Client: The target is restriction endonuclease subunit S from Escherichia coli: MSWPMVSIESVAKVITGKTPPKADPNCFGGNIPFITPSELTDSDYLLKPETTLTEKGLATTKLIPKNSILVCCVGSLGKMAIADLPVATNQQINSVIFDDDKIYYRFGFYALKLLKNDLKKIAPSTT

The starting nanobody, numbered sequentially, is: DVQLVESGGGLVQPGGSLRLSCAASESLSRIGYDAWYRQGPGEQRELVAVIFGNGSTKYADSVKGRFTISRDNAKNMVYLLMSNLRPEDTAVYYCNRFNEEPWGQGTQVTVSS

Computed backbone of the complex, before any changes:
């Protein structure tokens, strides 16, 4: 039995987040959670975010749907969590959005955690 | 590479209605959502309406109650039904996913008396 060499992009869309212009206070303080690495638990839940966006703020960035896997990616896979509602994220988070017709997102979450652990075993970080 | 082609724009009087269509060149995956954006003269592109894979929707406050987004998965089509149009709805309308390149050419909607 061999692991398939399936790239994540064949079963999921990967979106890098973007921070709304901080100089525009009308982008902040609404109902859209704005997720940064500090809200990731390396578990299936998110901590409550410090920052939220208005719909104006959301228009400047990328909306991430419910059930997406949020991953902090600074060179290698970092902490993860599952979005339990639609969110936006800053540029330090990649969101993995699985095709529901192909992969159930909870399986996707644990597959990514296994991949993260395997990569740490064979490719130590260099700085 | 999925191409998205917008159509259905035109010149309409205030209070009028139009239905915009977005055709995909390939089968639409249910990954994430589909959205309509618009860009008025000299303005930044703004999000107008979103339809998620589960059928739920979200609208910009400026169009709530007047616009309806819908999707026909069998035809790979996304629609925007616009009612009670106002001059400030004048813009080029685009369909897109995740606010990403490539953008289509869009479809012009002009609301004037």
């Amino acid at each position: 039995m061999s692991w398939p060499m399936v790239s994540i992009e064949s079963v999921a869309k990967v979106i890098t987040g973007k921070t709304p212009p901080k100089a525009d206070p009308n982008c902040f303080g609404g109902n859209i959670p704005f997720i940064t690495p500090s809200e990731l638990t390396d578990s299936d839940y998110l901590l409550k975010p410090e920052t939220t966006l208005t719909e104006k703020g959301l228009a400047t960035t990328k909306l991430i749907p419910k059930n997406s896997i949020l991953v902090c990616c600074v060179g290698s896979l970092g902490k993860m969590a599952i979005a339990d509602l639609p969110v936006a994220t800053n540029q330090q988070i990649n969101s993995v959005i699985f095709d529901d017709d192909k992969i159930y997102y909870r399986f996707g979450f644990y597959a990514l955690k296994l991949l993260k652990n395997d990569l740490k075993k064979i490719a130590p970080s260099t700085t | 590479d999925v191409q998205l082609v917008e159509s259905g724009g035109g010149l309409v009087q205030p209070g009028g209605s139009l239905r915009l269509s977005c055709a995909a060149s390939e089968s639409l995956s249910r990954i994430g959502y589909d959205a309509w954006y618009r860009q008025g003269p000299g303005e930044q592109r703004e999000l107008v309406a979103v339809i998620f894979g589960n059928g739920s929707t979200k609208y910009a406050d400026s169009v709530k109650g007047r616009f309806t987004i819908s999707r026909d998965n069998a035809k790979n089509m996304v629609y925007l039904l616009m009612s009670n149009l106002r001059p400030e709805d004048t813009a080029v309308y685009y369909c897109n996913r995740f606010n990403e390149e490539p953008w289509g050419q869009g479809t012009q909607v002009t609301v004037s008396s």

Consultant: All the structures and binding effects discussed here are computed predictions, not measurements.

Client: What happens to binding if we go with S29T and N99K in the binder?

Consultant: Ser29 grazes target Asp99, and Asn99 hydrogen-bonds to the backbone of target Thr61. With both replaced, predicted binding gets much weaker, and no reliable complex emerges. Lysine may be too long to keep that hydrogen bond, but either substitution could be responsible.

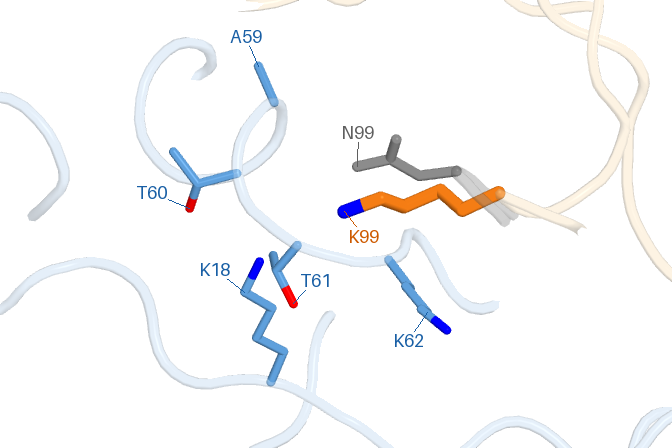
N99K is overlaid on the earlier pose, with the old side chain gray, the new one orange, and target residues including Thr61 and Lys62 blue. In every panel, a dashed line is a polar contact in that particular model; the description keeps to bonds found in a majority of the models.

Client: Is binding diminished in the S29I mutant, which changes only that serine beside target Asp99?

Consultant: Yes, it is predicted to be greatly diminished, with no dependable pose. So light a contact doesn't explain the loss. Perhaps the binder's CDR1 loop needs a small residue here to hold its shape.

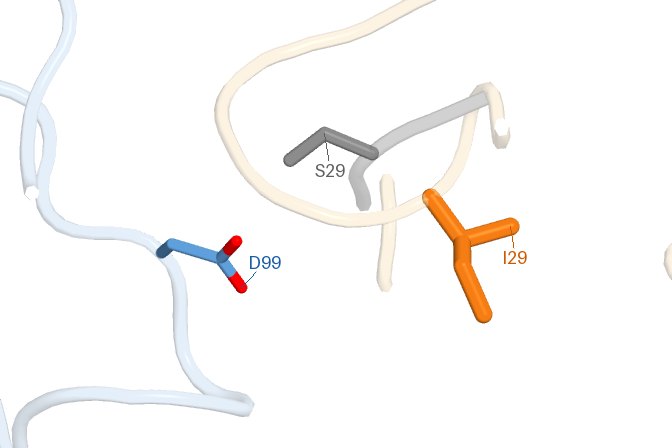
S29I is overlaid on the earlier pose beside target Asp99.

Client: I'm planning to introduce S29N and F52W. What happens to binding?

Consultant: Besides the serine, this changes Phe52, which rests against target Leu63, Pro65 and Pro86. Predicted binding decreases sharply, and the binder's placement becomes uncertain. Tryptophan may crowd that patch, though position 29 could account for the loss alone.

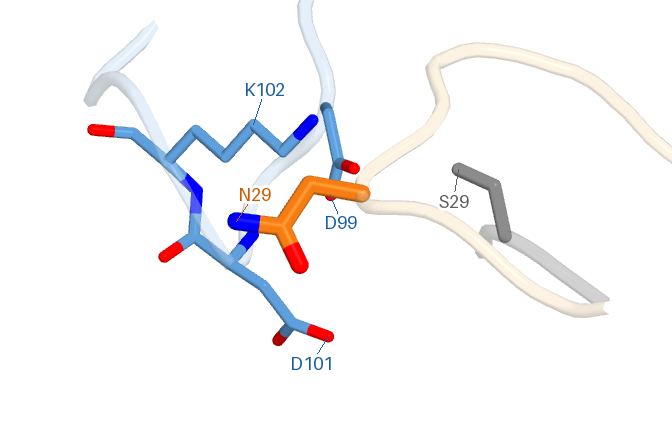
S29N is overlaid on the earlier pose near target Asp99, Asp101 and Lys102.

Client: At the same two sites, does S29R with F52M help or hurt?

Consultant: It hurts badly in the prediction, leaving no clear binding mode. Flexible methionine may cover the target's leucine and prolines less well than a flat ring, but its effect can't be separated from the arginine's.

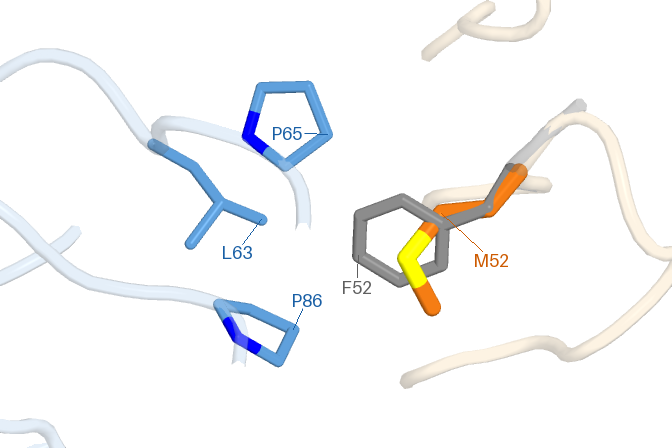
F52M is overlaid on the earlier pose near target Leu63, Pro65 and Pro86.

Client: Is Y33E likely to make the binder stickier?

Consultant: Tyr33 lies against target Leu63 and hydrogen-bonds to its backbone. The mutant is predicted to be far less sticky, with no trustworthy pose. Glutamate removes the ring and probably puts a charge against a nonpolar surface, where shedding water is costly.

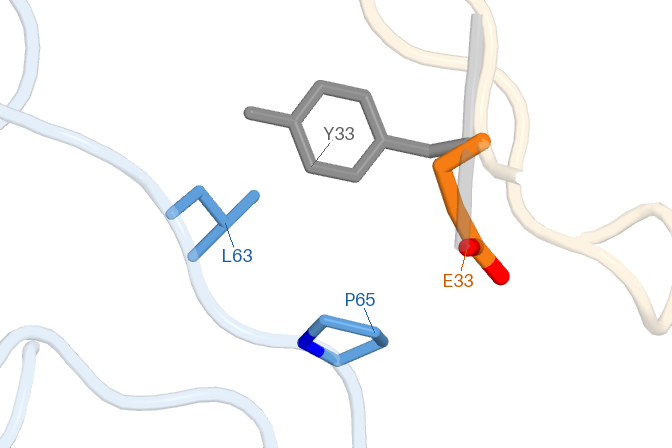
Y33E is overlaid on the earlier pose near target Leu63 and Pro65.

Client: Could you help me understand how G32S with F98G affects recognition of the target?

Consultant: Gly32 brushes target Pro65 and Ile97, while binder Phe98 contacts target Lys13, Ile15 and Ile97. Predicted recognition suffers severely, and the complex is poorly defined. Serine might crowd CDR1, or glycine might leave CDR3 too floppy.

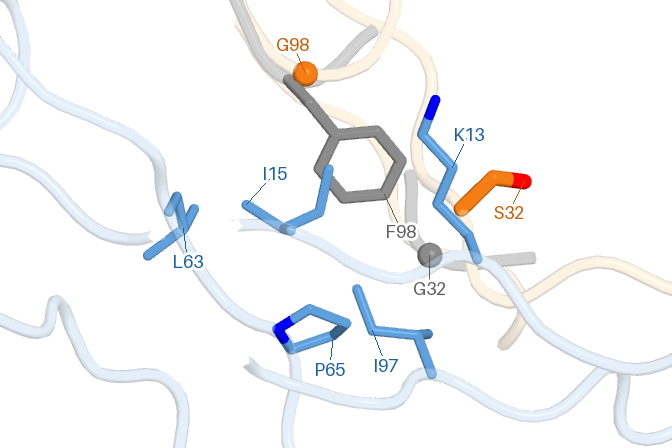
F98G and G32S are overlaid on the earlier pose near target Lys13, Ile15, Pro65 and Ile97.

Client: What happens if we go with I31N and N99L?

Consultant: Ile31 leans on target Ile97 and Asp99, and binder Asn99 has that backbone bond to target Thr61. Modelled binding gets much weaker, without a reliable pose. One substitution makes a hydrophobic contact polar and the other removes a hydrogen-bonding amide, so either could plausibly do harm.

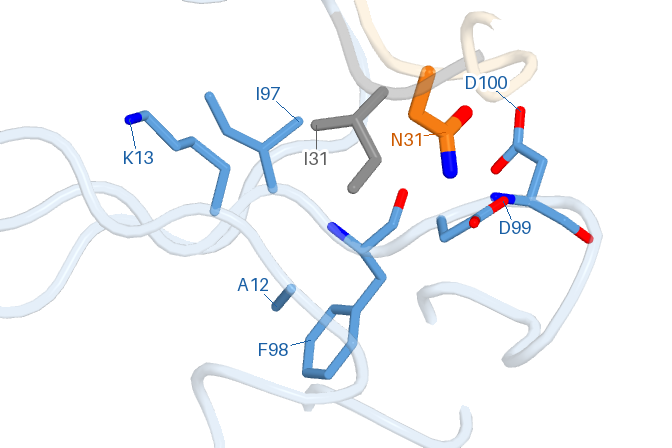
I31N is overlaid on the earlier pose near target Ile97, Phe98 and Asp99.

Client: Is binding diminished by F98L alone, replacing the ring that meets target Lys13, Ile15 and Ile97?

Consultant: Yes, computed binding is greatly diminished, and no convincing pose remains. Staying hydrophobic is apparently not enough here, and leucine's shape may fit poorly. The starting sequence is still the best design so far.

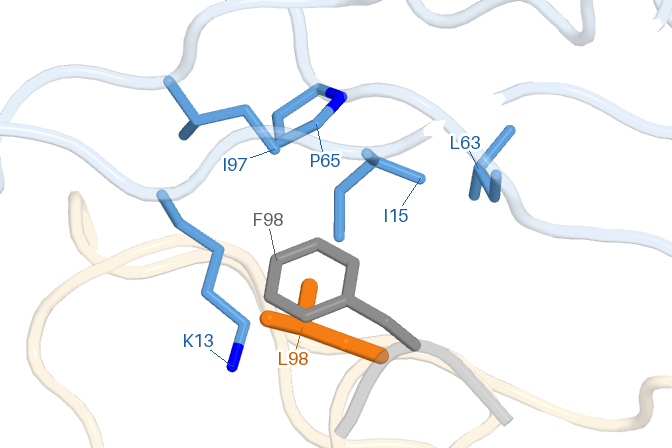
F98L is shown with target Lys13, Ile15 and Ile97.

Client: I'm planning to introduce K58L. What happens to binding?

Consultant: Lys58, in CDR2, sits against target Ile32. With leucine, predicted binding increases greatly. Leu58 meets target Pro86, while binder Glu46 gains contact with target Glu55 and binder Asp61 hydrogen-bonds to target Asn31. An uncharged side chain probably suits this nonpolar patch better. This becomes the best design so far, so K58L carries forward.

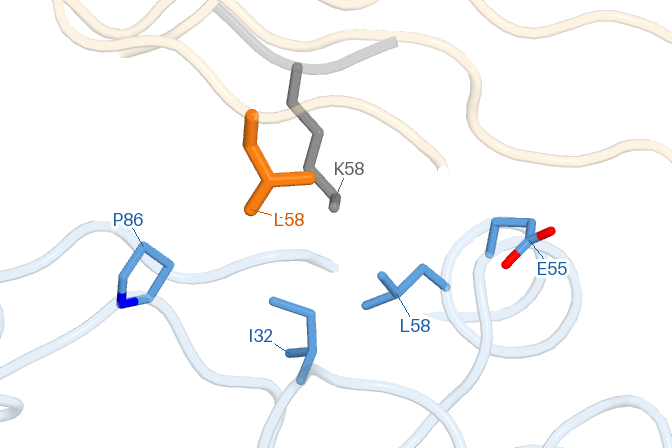
K58L is shown with target Ile32, Glu55, Leu58 and Pro86.

Client: Does adding Y33H help or hurt, given the tyrosine's hold on target Leu63?

Consultant: It hurts predicted binding a great deal. His33 touches target Leu63 and Pro65 but lacks the backbone hydrogen bond, perhaps because it is too short. Binder Tyr37 and Arg45 also lose target Ala59, and binder Gln44 loses its bond to target Asp24, although binder Leu58 picks up target Ile32.

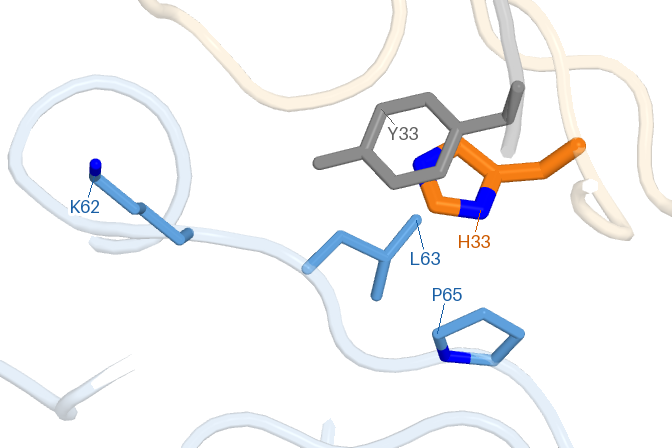
Y33H is shown with target Lys62, Leu63 and Pro65.

Client: Are I31V and S56E likely to make the binder stickier?

Consultant: In the best design so far, Ile31 contacts target Ala12, Lys13, Ile97 and Asp99, while Ser56 has no lasting partner. Yes, the mutant is predicted to be stickier. Val31 settles against target Ile97, Phe98 and Asp99, Glu56 just reaches target Lys66, and binder Glu43 gains a salt bridge to target Lys56. A neater hydrophobic fit or the added negative charge could be helping. Both substitutions are kept.

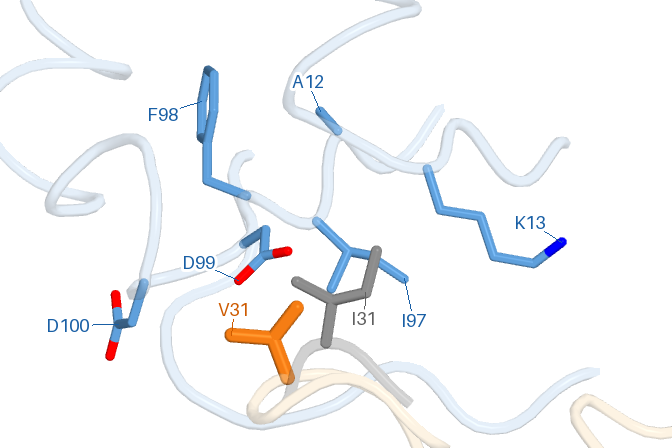
I31V is shown with target Lys13, Ile97, Phe98 and Asp99.

Client: I wonder how Y33R with L58Q affects recognition.

Consultant: These replace the tyrosine bonded to target Leu63 and the leucine touching target Pro86. Predicted recognition suffers heavily, and the binder has no settled placement. Both put strongly polar groups against nonpolar surfaces, a likely mismatch in either case.

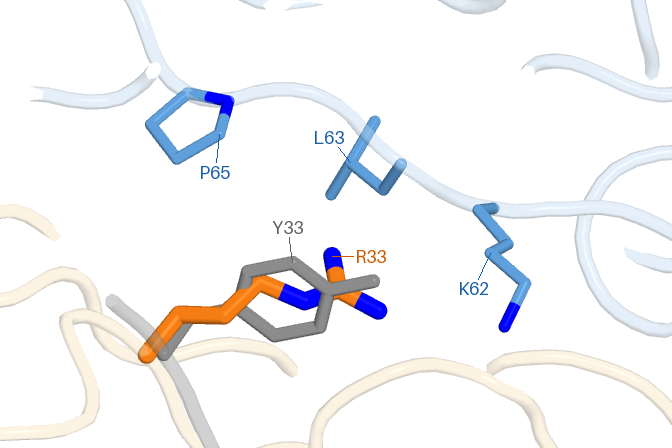
Y33R is overlaid on the earlier pose near target Lys62, Leu63 and Pro65.

Client: What happens to binding if we go with S29D and F52K?

Consultant: Ser29 now makes no consistent contact, while Phe52 still covers target Leu63, Pro65 and Pro86. Binding is expected to get much weaker, and no credible complex appears. Lysine seems ill suited to that patch, though aspartate may also disturb CDR1.

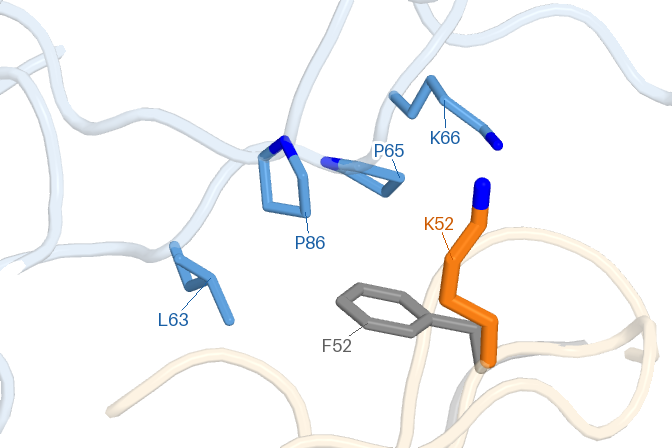
F52K is overlaid on the earlier pose near target Leu63, Pro65, Lys66 and Pro86.

Client: Is binding diminished in the mutant with V31H and Y33M?

Consultant: Val31 lies along target Ile97 to Asp99, and Tyr33 holds target Leu63. Yes, predicted binding is severely diminished, with the pose unresolved. Methionine cannot reproduce the tyrosine's hydrogen bond, and histidine may be too bulky or polar for the valine's place.

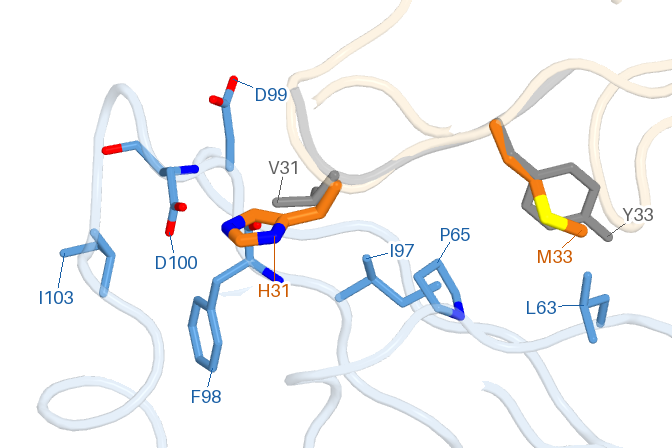
V31H and Y33M are overlaid on the earlier pose near target Leu63, Pro65, Ile97 and Asp99.

Client: I'm planning to introduce Y33F, keeping the ring beside target Leu63. What happens?

Consultant: Predicted binding decreases steeply, and the pose is no longer reliable. Only the hydroxyl is removed, so this is the clearest sign that the hydrogen bond to the target's backbone matters.

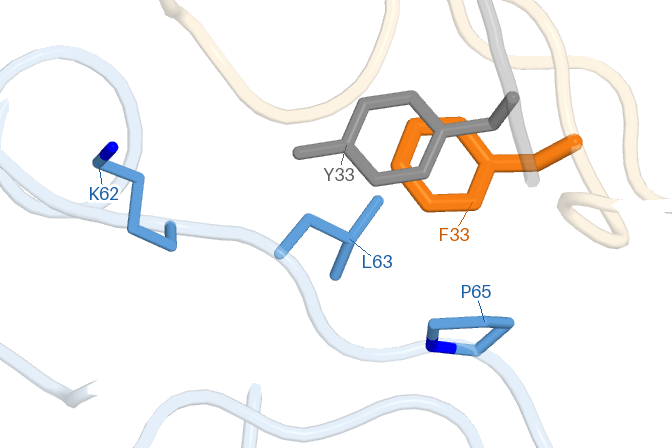
Y33F is shown with target Lys62, Leu63 and Pro65.

Client: Does E56Q with F98N help or hurt?

Consultant: Glu56 skims target Lys66, and binder Phe98 still rests on target Lys13, Ile15 and Ile97. The pair helps predicted binding and joins the best design so far. Gln56 lies along target Lys66 and hydrogen-bonds to its backbone, while Asn98 uses its own backbone to bond with target Lys62.

Binder Arg30 gains a salt bridge to target Asp100, and binder Leu47 and Phe52 reach target Leu63 and Ile64, respectively. Binder Phe52 and Leu58 both leave target Pro86. The interface seems to shift to a better fit, but neither substitution can be credited alone.

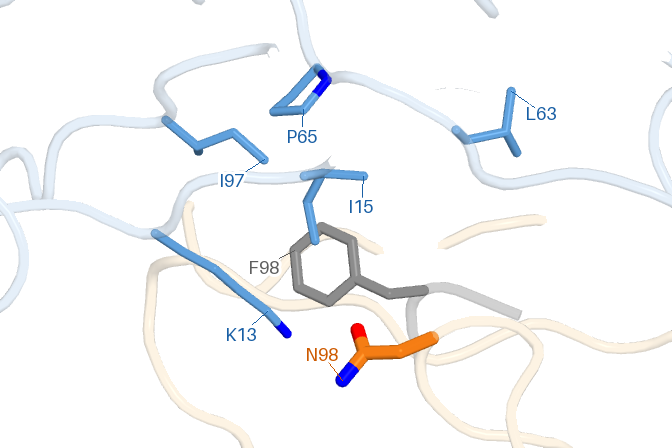
F98N is shown with target Lys13, Ile15, Leu63 and Ile97.

Client: Is F52A likely to make the binder stickier?

Consultant: Phe52 now spans target Leu63, Ile64 and Pro65. No, the mutant is predicted to be less sticky. Ala52 keeps no stable contact, binder Leu47 loses target Leu63, and Gln56 no longer lies against target Lys66. The ring probably supports its neighbours as well as covering the patch.

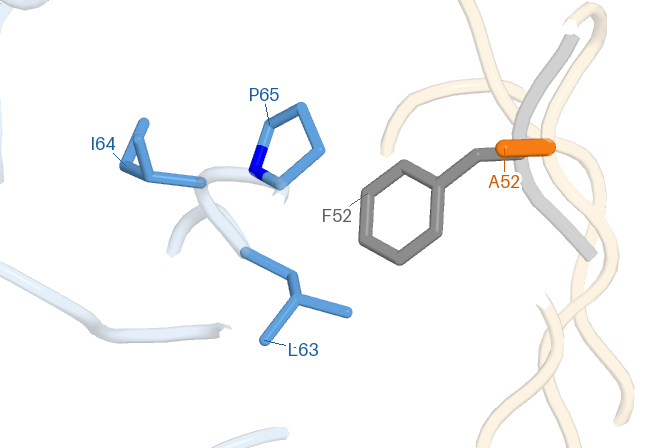
F52A is shown with target Leu63, Ile64 and Pro65.

Client: Could you explain the effect on recognition of Y33V with F52V, replacing both rings around target Leu63?

Consultant: Modelled recognition suffers greatly. Val33 only grazes target Leu63 and Pro65, without the hydrogen bond, and Val52 retains just Pro65. Binder Leu47 loses target Leu63, and binder Asp61 sits near the like-charged target Glu55. The valines are probably too short to stand in for the rings.

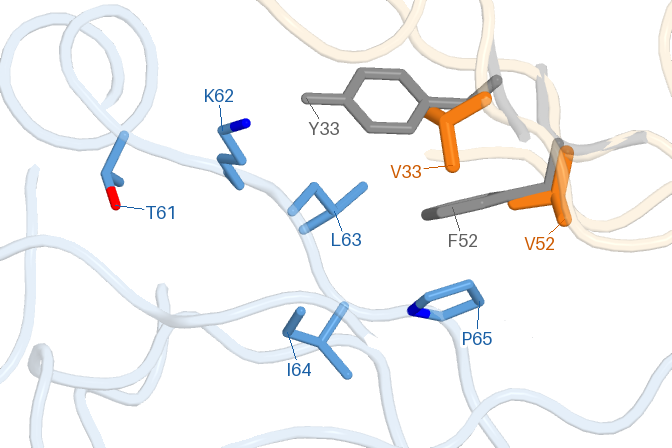
F52V and Y33V are shown with target Leu63, Ile64 and Pro65.

Client: What happens to binding if we go with R30L?

Consultant: Arg30 forms salt bridges with target Asp100 and Asp101. With leucine, predicted binding gets weaker. Leu30 makes only glancing contact with target Asp99 and Asp101, and binder Val31 loses Asp99. This acidic loop appears to prefer a positive partner.

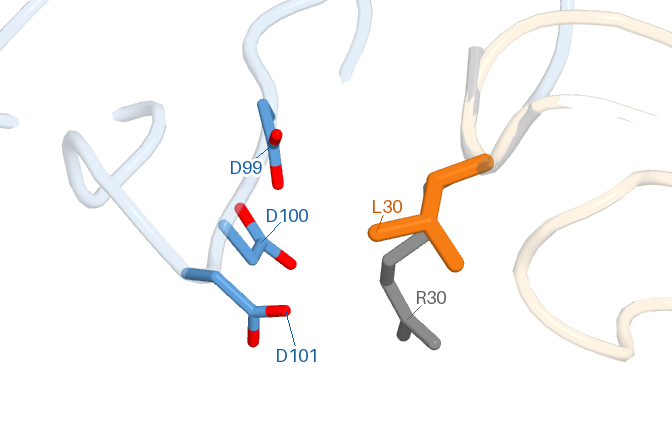
R30L is shown with target Asp99, Asp100 and Asp101.

Client: Which design is best overall?

Consultant: The one carrying I31V, S56Q, K58L and F98N. It is predicted to bind far better than the start, with a confidently modelled interface: DVQLVESGGGLVQPGGSLRLSCAASESLSRVGYDAWYRQGPGEQRELVAVIFGNGQTLYADSVKGRFTISRDNAKNMVYLLMSNLRPEDTAVYYCNRNNEEPWGQGTQVTVSS

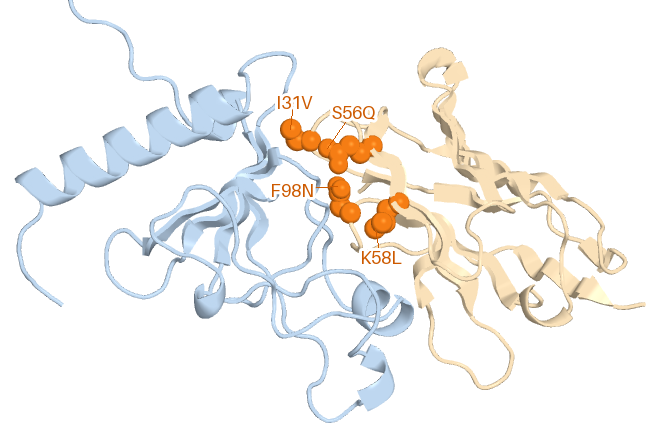
The final complex has the target in pale blue and the binder in pale orange, with side chains that differ from the start as orange spheres.

Client: So what does this target want from a binder?

Consultant: The predictions favor a hydrophobic cluster around target Leu63, made of binder Tyr33, Leu47, Val50, Phe52 and Leu58. Position 33 calls for tyrosine, hydroxyl included, 52 for a large nonpolar side chain like phenylalanine, and 58 for leucine over lysine.

Around that core, they favor hydrogen bonds to the same target loop: binder Gln56 to Lys66, Asn98 to Lys62, and Asn99 to Thr61. They also favor a compact hydrophobic residue at binder position 31, against target Ile97. Charges are complementary, with binder Arg30 facing target Asp100 and Asp101, and binder Glu43 and Glu100 facing target Lys56 and Lys62, though those glutamates are never varied.

They argue against replacing binder Tyr33, shrinking Phe52, removing Arg30's charge or putting charges into the core. Binder Ser29 also looks best left alone despite its scant contact, although only isoleucine is tried there singly.